The target was dynein light chain roadblock, from Metazoa.

Target sequence: MSEVEETLKRIQSHKGVLGVIVVNQEGIPIRTTMDNATTVQYAGLLHSLTAKTRVTVRDLDPMNELYFLRIRTKKHEIMVAPDKDYLLIVVQNPSSNS

Starting antibody Fv, numbered sequentially along each chain: VH: QVQLVQSGAEVKKPGSSVKVSCKASGYTLRKSATHWVRQAPGQGLEWMGVIRLAFDTTDYNQRFKGRVTITADESTSTAYMELSSLRSEDTAVYYCAREQTGKPGMDYWGQGTLVTVSS VL: DIVMTQTPLSLSVTPGQPASISCRSSRSLAVSDFLNTLHWYLQKPGQSPQLLIYKVSERFIGVPDRFSGSGSGTDFTLKISRVEAEDVGVYYCSQDLLKPQTFGQGTKLEIK

Modelled complex:
């Protein structure tokens, strides 16, 4: 718990970070800096996408594994990283202009 | 002192549009979300939508699809809600309300703006 | 849309007596111990709504401790341990689990 809190604080301090969500293995958000509805929406969709991406990486090379997923959109950049028992989702400015 | 001050009452004809303003003081619009909620006479509360400037997003209640536009002007610290194609059923008090980042719930509300739609 | 149903719709209470308001959601609001998506508002006569309880049980600043919220899943309760004259108004529950946010139909509290 305190290790997750310290990691959240460190990430939130980075320039351009708009929000952080921590999701458990079941896709349930357990920490967030964003609104409830956005948190639930992002957690569900990105957990599902990450699961499919893991399969794709393993299908391409069974000896490989997914370390992180970076999605750049018109409005945001979203970084999704598995970390042991958690999925870390970071929403940030796409060019770090702020 | 957190305060939201809305524009005055309006009387509109069916088919026209209304734009209600909500001037915020005591906080920064970008660090919060601004919600719009309406209340028809003698009725309950109905959520219309929200603008989150930091995320560059707006979200709308699908019941108003295509009729509601929520905007904000950071230089004047003012949020706006425009409702088009007005109907008599749109007669209501319209509220703006603040939600702080990381603290769910609409903690401070404007005084309300009565919009009356009559032929 | 998640439908929020309040009971009773009206209640009349002798000053100093307890009051209890129920709010039921059409689907579970349970997400985790840390993400609570049920909130309560009070609209006093002639006033804008004001935040009373957020995240099921957290009192907003300045709210007296005679107000308490509880519940989980689909069933939530607002309790007032001793009703005072200033508590008169309409109480609304709301959910922000899914868009659109929705409110209960309101519970009018009056003093006998």
């Amino acid at each position: 718990m305190s290790e997750v809190e310290e990691t959240l604080k460190r990430i939130q301090s980075h320039k351009g970070v708009l929000g952080v969500i921590v999701v458990n293995q079941e896709g349930i958000p357990i920490r967030t800096t964003m609104d409830n509805a956005t948190t639930v929406q992002y957690a569900g969709l990105l957990h599902s996408l990450t699961a499919k991406t893991r399969v794709t990486v393993r299908d391409l090379d069974p000896m490989n594994e997914l370390y992180f997923l970076r999605i750049r959109t018109k409005k945001h950049e979203i970084m999704v990283a598995p970390d042991k028992d958690y999925l870390l989702i970071v929403v940030q400015n796409p060019s770090s202009n702020s | 002192q957190v305060q939201l001050v809305q524009s005055g009452a309006e009387v509109k004809k069916p088919g026209s549009s209304v734009k209600v303003s909500c001037k915020a003081s005591g906080y920064t619009l970008r660090k919060s979300a601004t919600h719009w909620v309406r209340q028809a006479p003698g009725q309950g509360l109905e959520w219309m939508g929200v603008i989150r400037l930091a995320f560059d997003t707006t979200d709308y209640n699908q019941r108003f699809k295509g009729r509601v536009t929520i905007t904000a002007d950071e230089s004047t610290s003012t949020a706006y809600m425009e409702l088009s194609s007005l109907r008599s059923e749109d007669t209501a008090v319209y509220y703006c309300a603040r939600e702080q980042t990381g603290k769910p719930g609409m903690d401070y509300w404007g005084q309300g703006t009565l919009v009356t739609v009559s032929s | 849309d998640i439908v929020m149903t309040q009971t009773p719709l009206s209640l009349s209470v002798t000053p100093g007596q307890p009051a209890s308001i129920s709010c039921r959601s059409s689907r579970s609001l349970a997400v985790s111990d840390f993400l609570n998506t049920l909130h309560w508002y009070l609209q006093k006569p002639g006033q804008s709504p004001q935040l009373l309880i957020y995240k099921v049980s957290e009192r907003f600043i300045g709210v007296p401790d005679r107000f308490s919220g509880s519940g989980s899943g689909t069933d939530f309760t607002l309790k007032i341990s001793r009703v005072e004259a200033e508590d008169v108004g309409v109480y609304y529950c709301s959910q922000d689990l899914l868009k659109p946010q929705t409110f209960g139909q309101g519970t009018k509290l009056e003093i006998k």

All structures and binding effects described here were computed, and none was measured.

## Trial 1: heavy 57, light 35 and 37

Heavy Thr57→Lys / light Leu35→Ile / light Thr37→Ile underperformed the starting design by a wide margin in silico. In CDR-L1, light Leu35 had rested against target Pro29, Asn36 and Thr39, and light Thr37 against target Asn36. Heavy Thr57, in CDR-H2, had only grazed target His76. The variant could not be placed reliably on the target, so its contacts were unknown and no single change could be blamed. The starting design remained the running best.

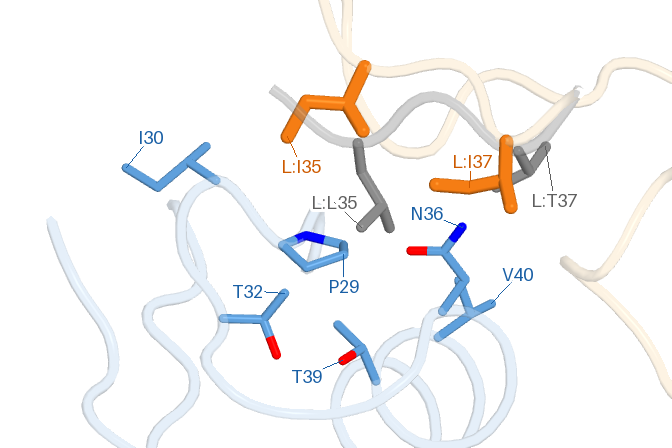
Light Leu35→Ile / Thr37→Ile laid onto the earlier pose near target Pro29, Asn36 and Thr39, with old side chains gray, new ones orange and target residues blue. Throughout, dashed lines are the polar contacts of just the one model drawn; the text counts only contacts that most of the models share.

## Trial 2: heavy 102, light 35 and 36

Heavy Gly102→Tyr / light Leu35→Glu / light Asn36→Leu was expected to hurt greatly. Heavy Gly102 in CDR-H3 had skimmed target Thr33, and the backbone of light Asn36 had hydrogen-bonded to target Asn36. No dependable binding geometry emerged. Tyrosine may have been too bulky for the glycine's place, or glutamate ill suited to the nonpolar ring of target Pro29.

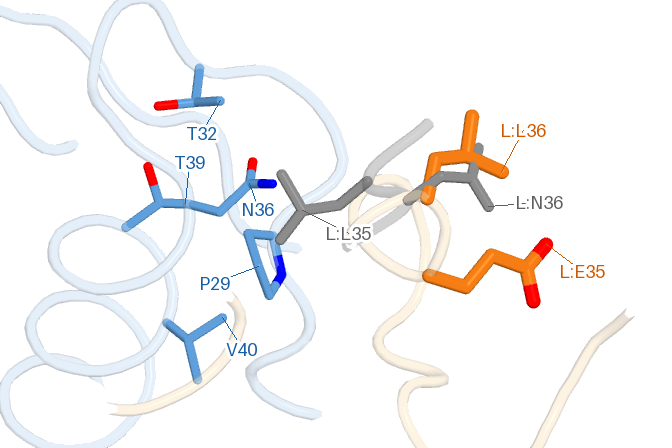
Light Leu35→Glu / Asn36→Leu laid onto the earlier pose beside target Pro29, Asn36 and Thr39.

## Trial 3: heavy 52, light 32

In silico, heavy Arg52→Trp / light Ser32→Asp badly underperformed the running best. Heavy Arg52 in CDR-H2 had formed a salt bridge with target Asp35, and light Ser32 in CDR-L1 a hydrogen bond to the backbone of target Pro29. Tryptophan has no positive charge, and ionized aspartate cannot donate a side-chain hydrogen bond. Either loss might explain why the modelled complex became uncertain.

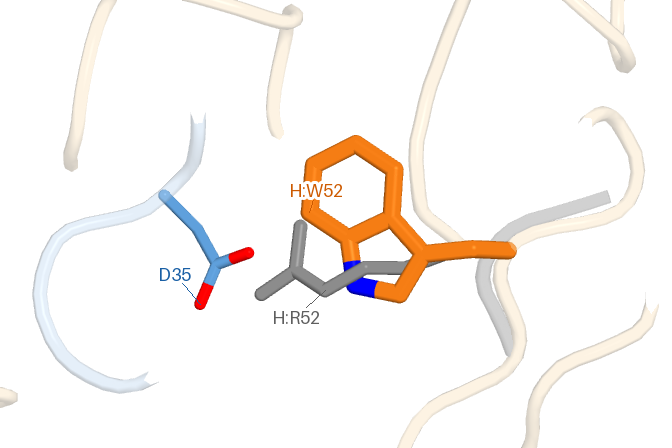
Heavy Arg52→Trp laid onto the earlier pose next to target Asp35.

## Trial 4: light 32

Light Ser32→Ile alone was expected to hurt severely. Proline has no backbone NH, so target Pro29 offers only its carbonyl oxygen and needs a donor as its partner. Serine's small hydroxyl suited that role, which isoleucine's larger hydrocarbon side chain could not fill. This plausibly accounted for the lack of a trustworthy pose.

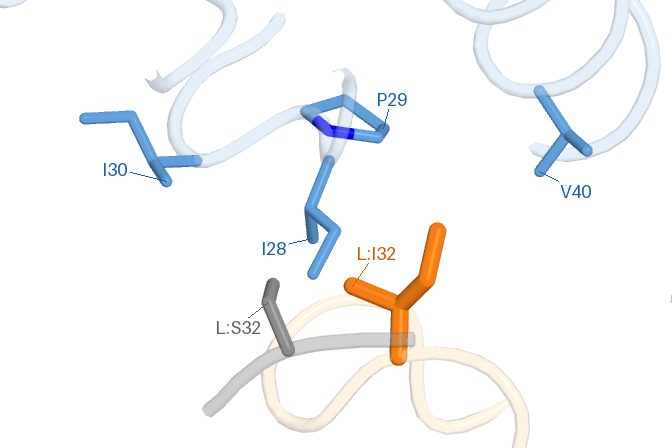
Light Ser32→Ile with target Ile28, Pro29 and Ile30.

## Trial 5: heavy 104

Heavy Pro104→Lys fell far short of the running best in silico. This CDR-H3 proline had only brushed target Asn36, yet the variant had no well-defined position on the target. So slight a contact did not explain the result. Proline restricts its own backbone and may have held the loop in shape, or the long, charged lysine may not have fitted.

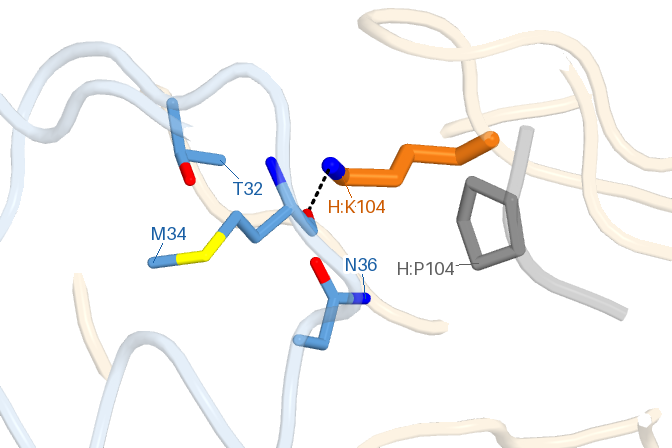
Heavy Pro104→Lys near target Thr32, Met34 and Asn36.

## Trial 6: heavy 54 and 56, light 97

A large predicted setback followed heavy Ala54→Asp / heavy Asp56→Glu / light Leu97→Val. In CDR-H2, heavy Ala54 had lain just within reach of target Leu18, and the backbone of heavy Asp56 had hydrogen-bonded to target Lys75. Light Leu97 in CDR-L3 had leaned on target Val40. The new arrangement was unresolved, but a charge beside target Leu18 and a shorter reach toward target Val40 were both possible costs.

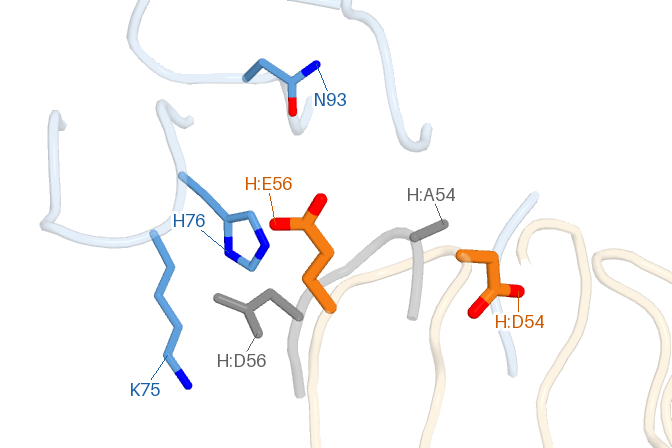
Heavy Ala54→Asp / Asp56→Glu laid onto the earlier pose near target Lys75, His76 and Asn93.

## Trial 7: heavy 55, light 35 and 99

Heavy Phe55→Leu / light Leu35→Phe / light Lys99→Leu was expected to hurt considerably. Heavy Phe55 in CDR-H2 had covered target Leu18 and Met34 while its backbone bonded to target His76. Light Lys99 in CDR-L3 had touched target Ala37, and light Leu35 had sat against target Pro29 and the nearby helix. All the new side chains were hydrophobic, which suggested a problem of shape, but without a credible pose its source was unclear.

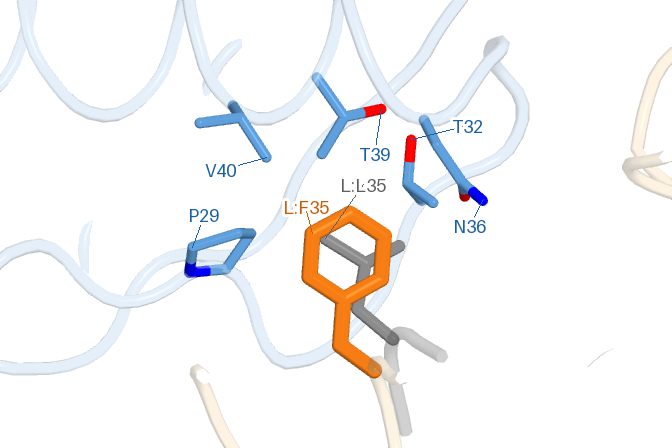
Light Leu35→Phe laid onto the earlier pose among target Pro29, Thr32, Asn36 and Thr39.

## Trial 8: light 32

Light Ser32→Pro underperformed sharply in silico. Like isoleucine, proline lacked the hydroxyl that had bonded to target Pro29, and again the complex could not be modelled with confidence. Proline may also have distorted CDR-L1, but the missing donor was the simplest explanation shared by both changes.

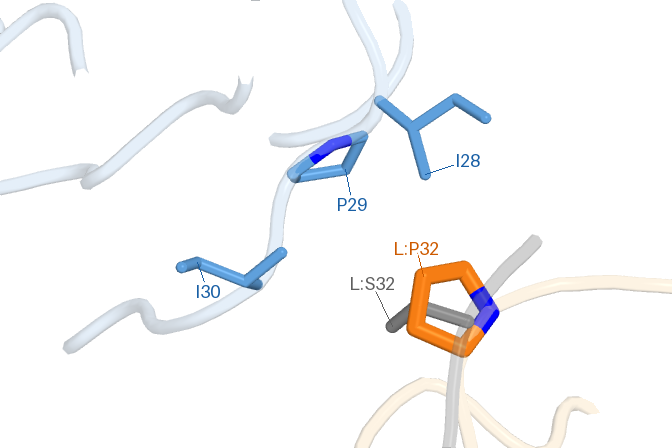
Light Ser32→Pro facing target Ile28, Pro29 and Ile30.

## Trial 9: heavy 104, light 31 and 32

Heavy Pro104→Glu / light Val31→Ser / light Ser32→Pro was also expected to hurt heavily. Light Val31 had supplied nonpolar contact with target Pro29, beside the hydrogen bond from light Ser32, and the variant's placement was left in doubt. Since light Ser32→Pro had been very damaging alone, this result said little about the other two changes.

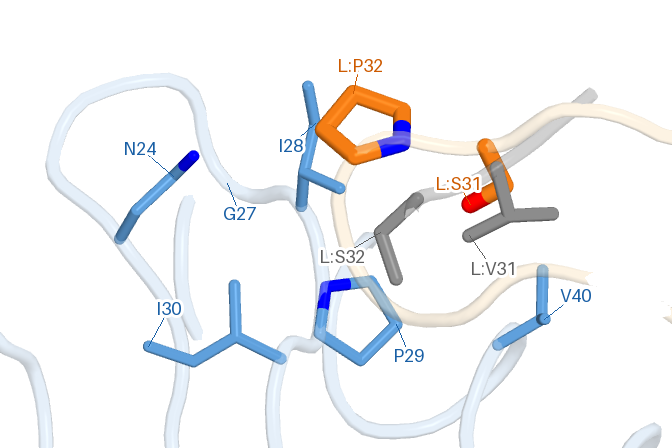
Light Val31→Ser / Ser32→Pro laid onto the earlier pose by target Ile28, Pro29 and Ile30.

## Trial 10: heavy 54 and 101, light 99

Heavy Ala54→Leu / heavy Thr101→Gln / light Lys99→Leu outperformed the running best in silico. Heavy Leu54 settled against target Leu18, which alanine had hardly reached. In CDR-H3, heavy Thr101 had only grazed target Thr33, whereas the longer glutamine hydrogen-bonded to the backbones of target Leu18 and Thr33. Light Leu99 kept the contact with target Ala37, now without a charge, and heavy Phe55 gained contact with target Val91.

Better hydrophobic coverage and the new hydrogen bonds probably contributed, although their shares could not be separated. All three changes were carried forward as the new running best.

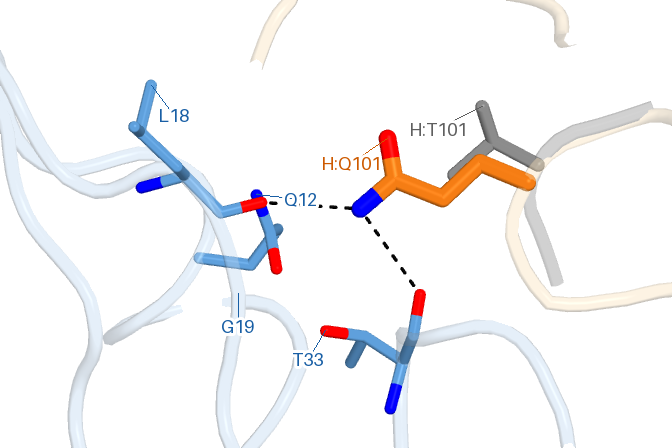
Heavy Thr101→Gln with target Gln12, Leu18, Gly19 and Thr33.

## Trial 11: light 96

Light Asp96→Phe was expected to hurt a great deal. This CDR-L3 aspartate had nestled against target Asn36 and hydrogen-bonded to it, while its backbone bonded to that of target Ala37 in the same helix. Phenylalanine offered a bulky ring with no polar group, a likely mismatch for the asparagine amide, and no convincing complex was obtained.

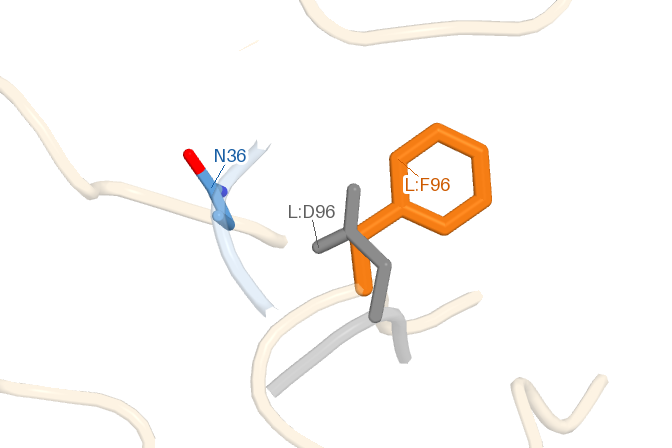
Light Asp96→Phe beside target Asn36.

## Trial 12: heavy 55 and 101, light 35

Heavy Phe55→Leu / heavy Gln101→Asn / light Leu35→Phe strongly underperformed in silico, and its contacts could not be established. Asparagine is one carbon shorter than glutamine and may have failed to span target Leu18 and Thr33. The other two changes, facing target Leu18 and Pro29 respectively, had also appeared together in trial 7, so either remained a suspect.

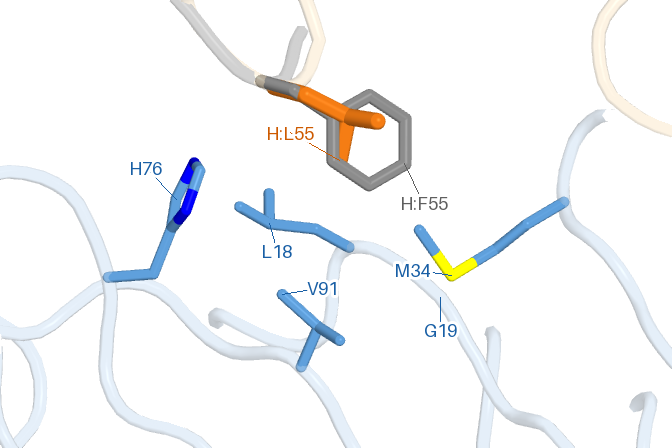
Heavy Phe55→Leu laid onto the earlier pose near target Leu18, Met34, His76 and Val91.

## Trial 13: heavy 55 and 102

With heavy Phe55→Asn / heavy Gly102→Ile, predicted binding was much poorer. Heavy Phe55 had occupied a hydrophobic patch formed by target Leu18, Met34 and Val91, an unpromising setting for a polar amide. Heavy Gly102 had passed close to target Thr33 and Met34, where isoleucine may have lacked room. The pose was too uncertain to distinguish these explanations.

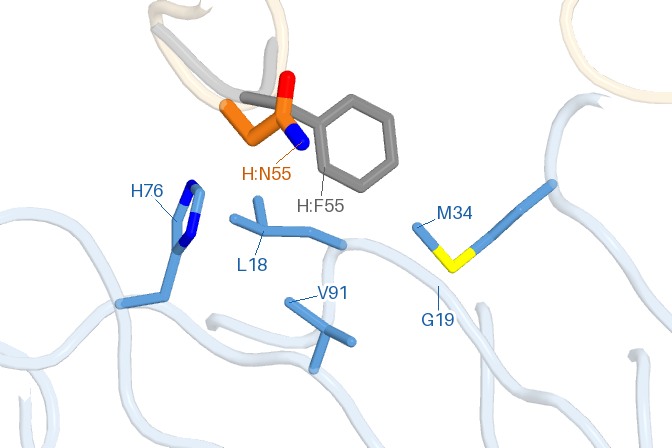
Heavy Phe55→Asn laid onto the earlier pose at target Leu18, Met34 and Val91.

## Trial 14: light 96

Light Asp96→Gln trailed the running best by a long way in silico. Glutamine can form hydrogen bonds, yet it gave no reliable complex either. Together with the phenylalanine result, this suggested that pairing with target Asn36 depended on aspartate's short reach, its negative charge or both, and that polarity alone was insufficient.

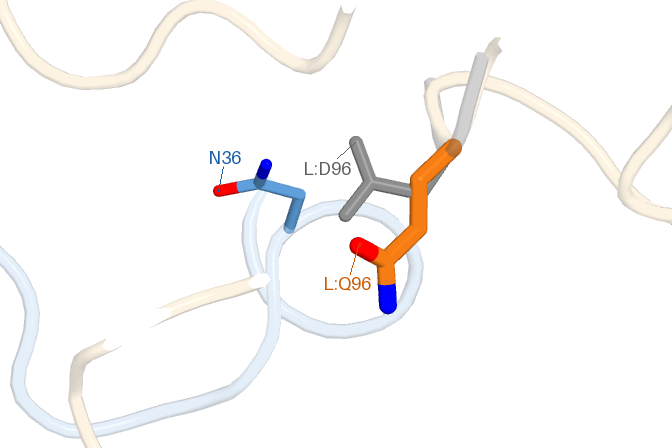
Light Asp96→Gln next to target Asn36.

## Trial 15: heavy 55, light 30

Heavy Phe55→Leu / light Ala30→Val was expected to help. Heavy Leu55 retained the contacts with target Leu18 and Met34 and the backbone bond to target His76, but gave up target Val91. Light position 30 in CDR-L1 had no lasting target contact before or after. Nearby, light Val31 lost touch with target Pro29, and light Leu35 with target Thr39.

These contacts did not explain the gain, and neither change could be credited alone. Heavy Leu55 was evidently tolerated here, which shifted suspicion in trials 7 and 12 toward light Leu35→Phe. Both of this trial's changes entered the running best.

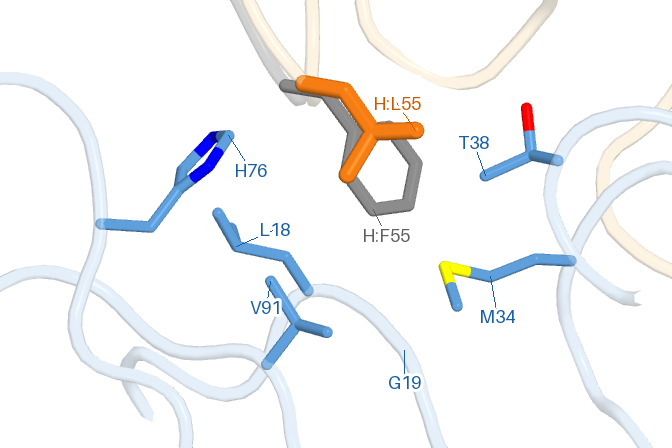
Heavy Phe55→Leu with target Leu18, Met34, His76 and Val91.

## Trial 16: heavy 52, 54 and 56

Heavy Arg52→His / heavy Leu54→Val / heavy Asp56→Gln substantially underperformed in silico. Histidine, shorter and mostly uncharged, still touched target Asp35 but made no salt bridge. Heavy Gln56 only skimmed target Lys75, losing the close contact and backbone hydrogen bond seen with aspartate. Heavy Val54 stayed against target Leu18, but heavy Leu55 lost that contact. CDR-H2 thus seemed to have loosened at several points together.

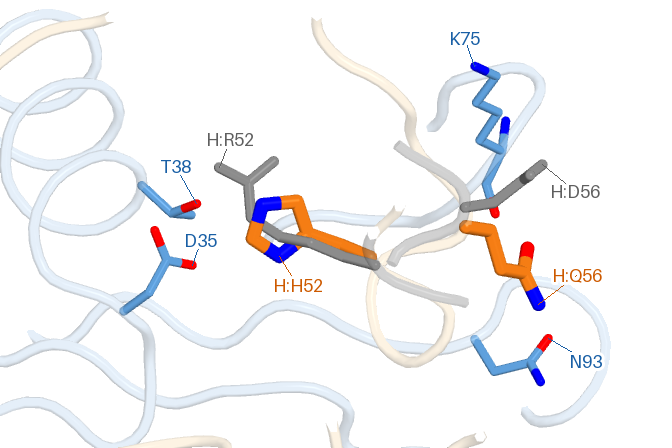
Heavy Arg52→His / Asp56→Gln near target Asp35 and Lys75.

## Trial 17: light 36 and 96

Light Asn36→Thr / light Asp96→Ser was expected to hurt markedly, and the variant could not be positioned with any certainty. Light Asn36 by then made only a glancing contact with target Asn36, whereas light Asp96 still hydrogen-bonded to it. Losing the aspartate was the likelier cause, given trials 11 and 14, although serine was not tried alone.

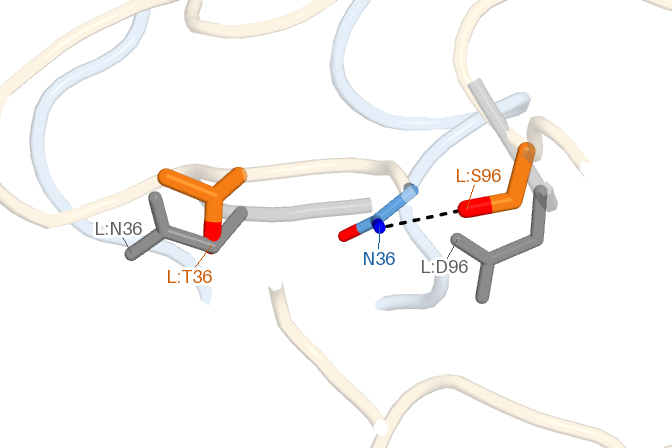
Light Asn36→Thr / Asp96→Ser around target Asn36.

## Trial 18: light 35

Light Leu35→Ile outperformed the running best in silico. Leucine had touched target Pro29 and Asn36. Isoleucine kept Pro29, left Asn36 and lay along the target strand of Ile30, Arg31 and Thr32. Light Val31 regained target Pro29, and light Ser32 picked up target Ile30 as light Phe34 released it.

Isoleucine branches closer to the backbone than leucine, a shape that apparently suited this strand. The change was kept. Its poor showing in trial 1 may have reflected the accompanying changes or the earlier background.

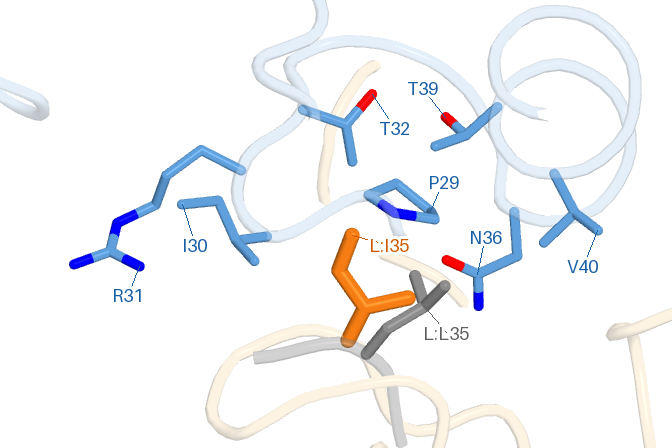
Light Leu35→Ile with target Pro29, Ile30, Arg31, Thr32 and Asn36.

## The resulting design

The overall best came from trial 18 and carried heavy Ala54→Leu / Phe55→Leu / Thr101→Gln and light Ala30→Val / Leu35→Ile / Lys99→Leu. It far outperformed the starting design in silico, and its interface was predicted with confidence.

Final sequence: VH: QVQLVQSGAEVKKPGSSVKVSCKASGYTLRKSATHWVRQAPGQGLEWMGVIRLLLDTTDYNQRFKGRVTITADESTSTAYMELSSLRSEDTAVYYCAREQQGKPGMDYWGQGTLVTVSS VL: DIVMTQTPLSLSVTPGQPASISCRSSRSLVVSDFINTLHWYLQKPGQSPQLLIYKVSERFIGVPDRFSGSGSGTDFTLKISRVEAEDVGVYYCSQDLLLPQTFGQGTKLEIK

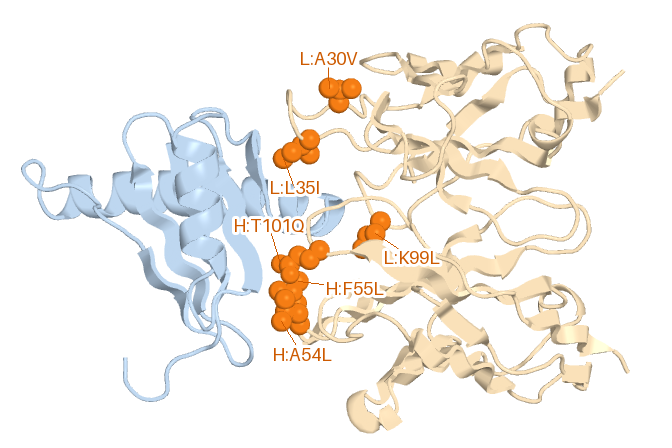
The whole final complex, with the target pale blue, the binder pale orange and side chains that differ from the start as orange spheres.

## What this target wanted from a binder

On the heavy chain, the predictions favored hydrophobic side chains at 54 and 55 over target Leu18, with 55 also covering target Met34. They favored a long positive side chain, Arg52, opposite target Asp35, along with Asp56 against target Lys75 and Gln101 reaching the backbones of target Leu18 and Thr33. Heavy Gly102, whose backbone bonded to that of target Thr33 in the final model, and heavy Pro104 appeared best left alone. Apart from Pro104, these preferences rested on combined changes.

On the light chain, single changes gave firmer evidence. The predictions favored a small donor, Ser32, for the carbonyl of target Pro29, the branched Ile35 along target Pro29 to Thr32, and the short, acidic Asp96 at target Asn36. Light Val31 and Phe34 added contact with target Pro29 and Arg31, while light Leu97 and Leu99 covered Val40 and Ala37 on the target helix.

The predictions argued most directly against removing the hydroxyl at light 32, placing a larger, uncharged residue at light 96, or putting lysine at heavy 104. More tentatively, they disfavored losing the heavy Arg52 salt bridge, polar residues at heavy 54 or 55, bulk at heavy 102, and an aromatic or acidic residue at light 35.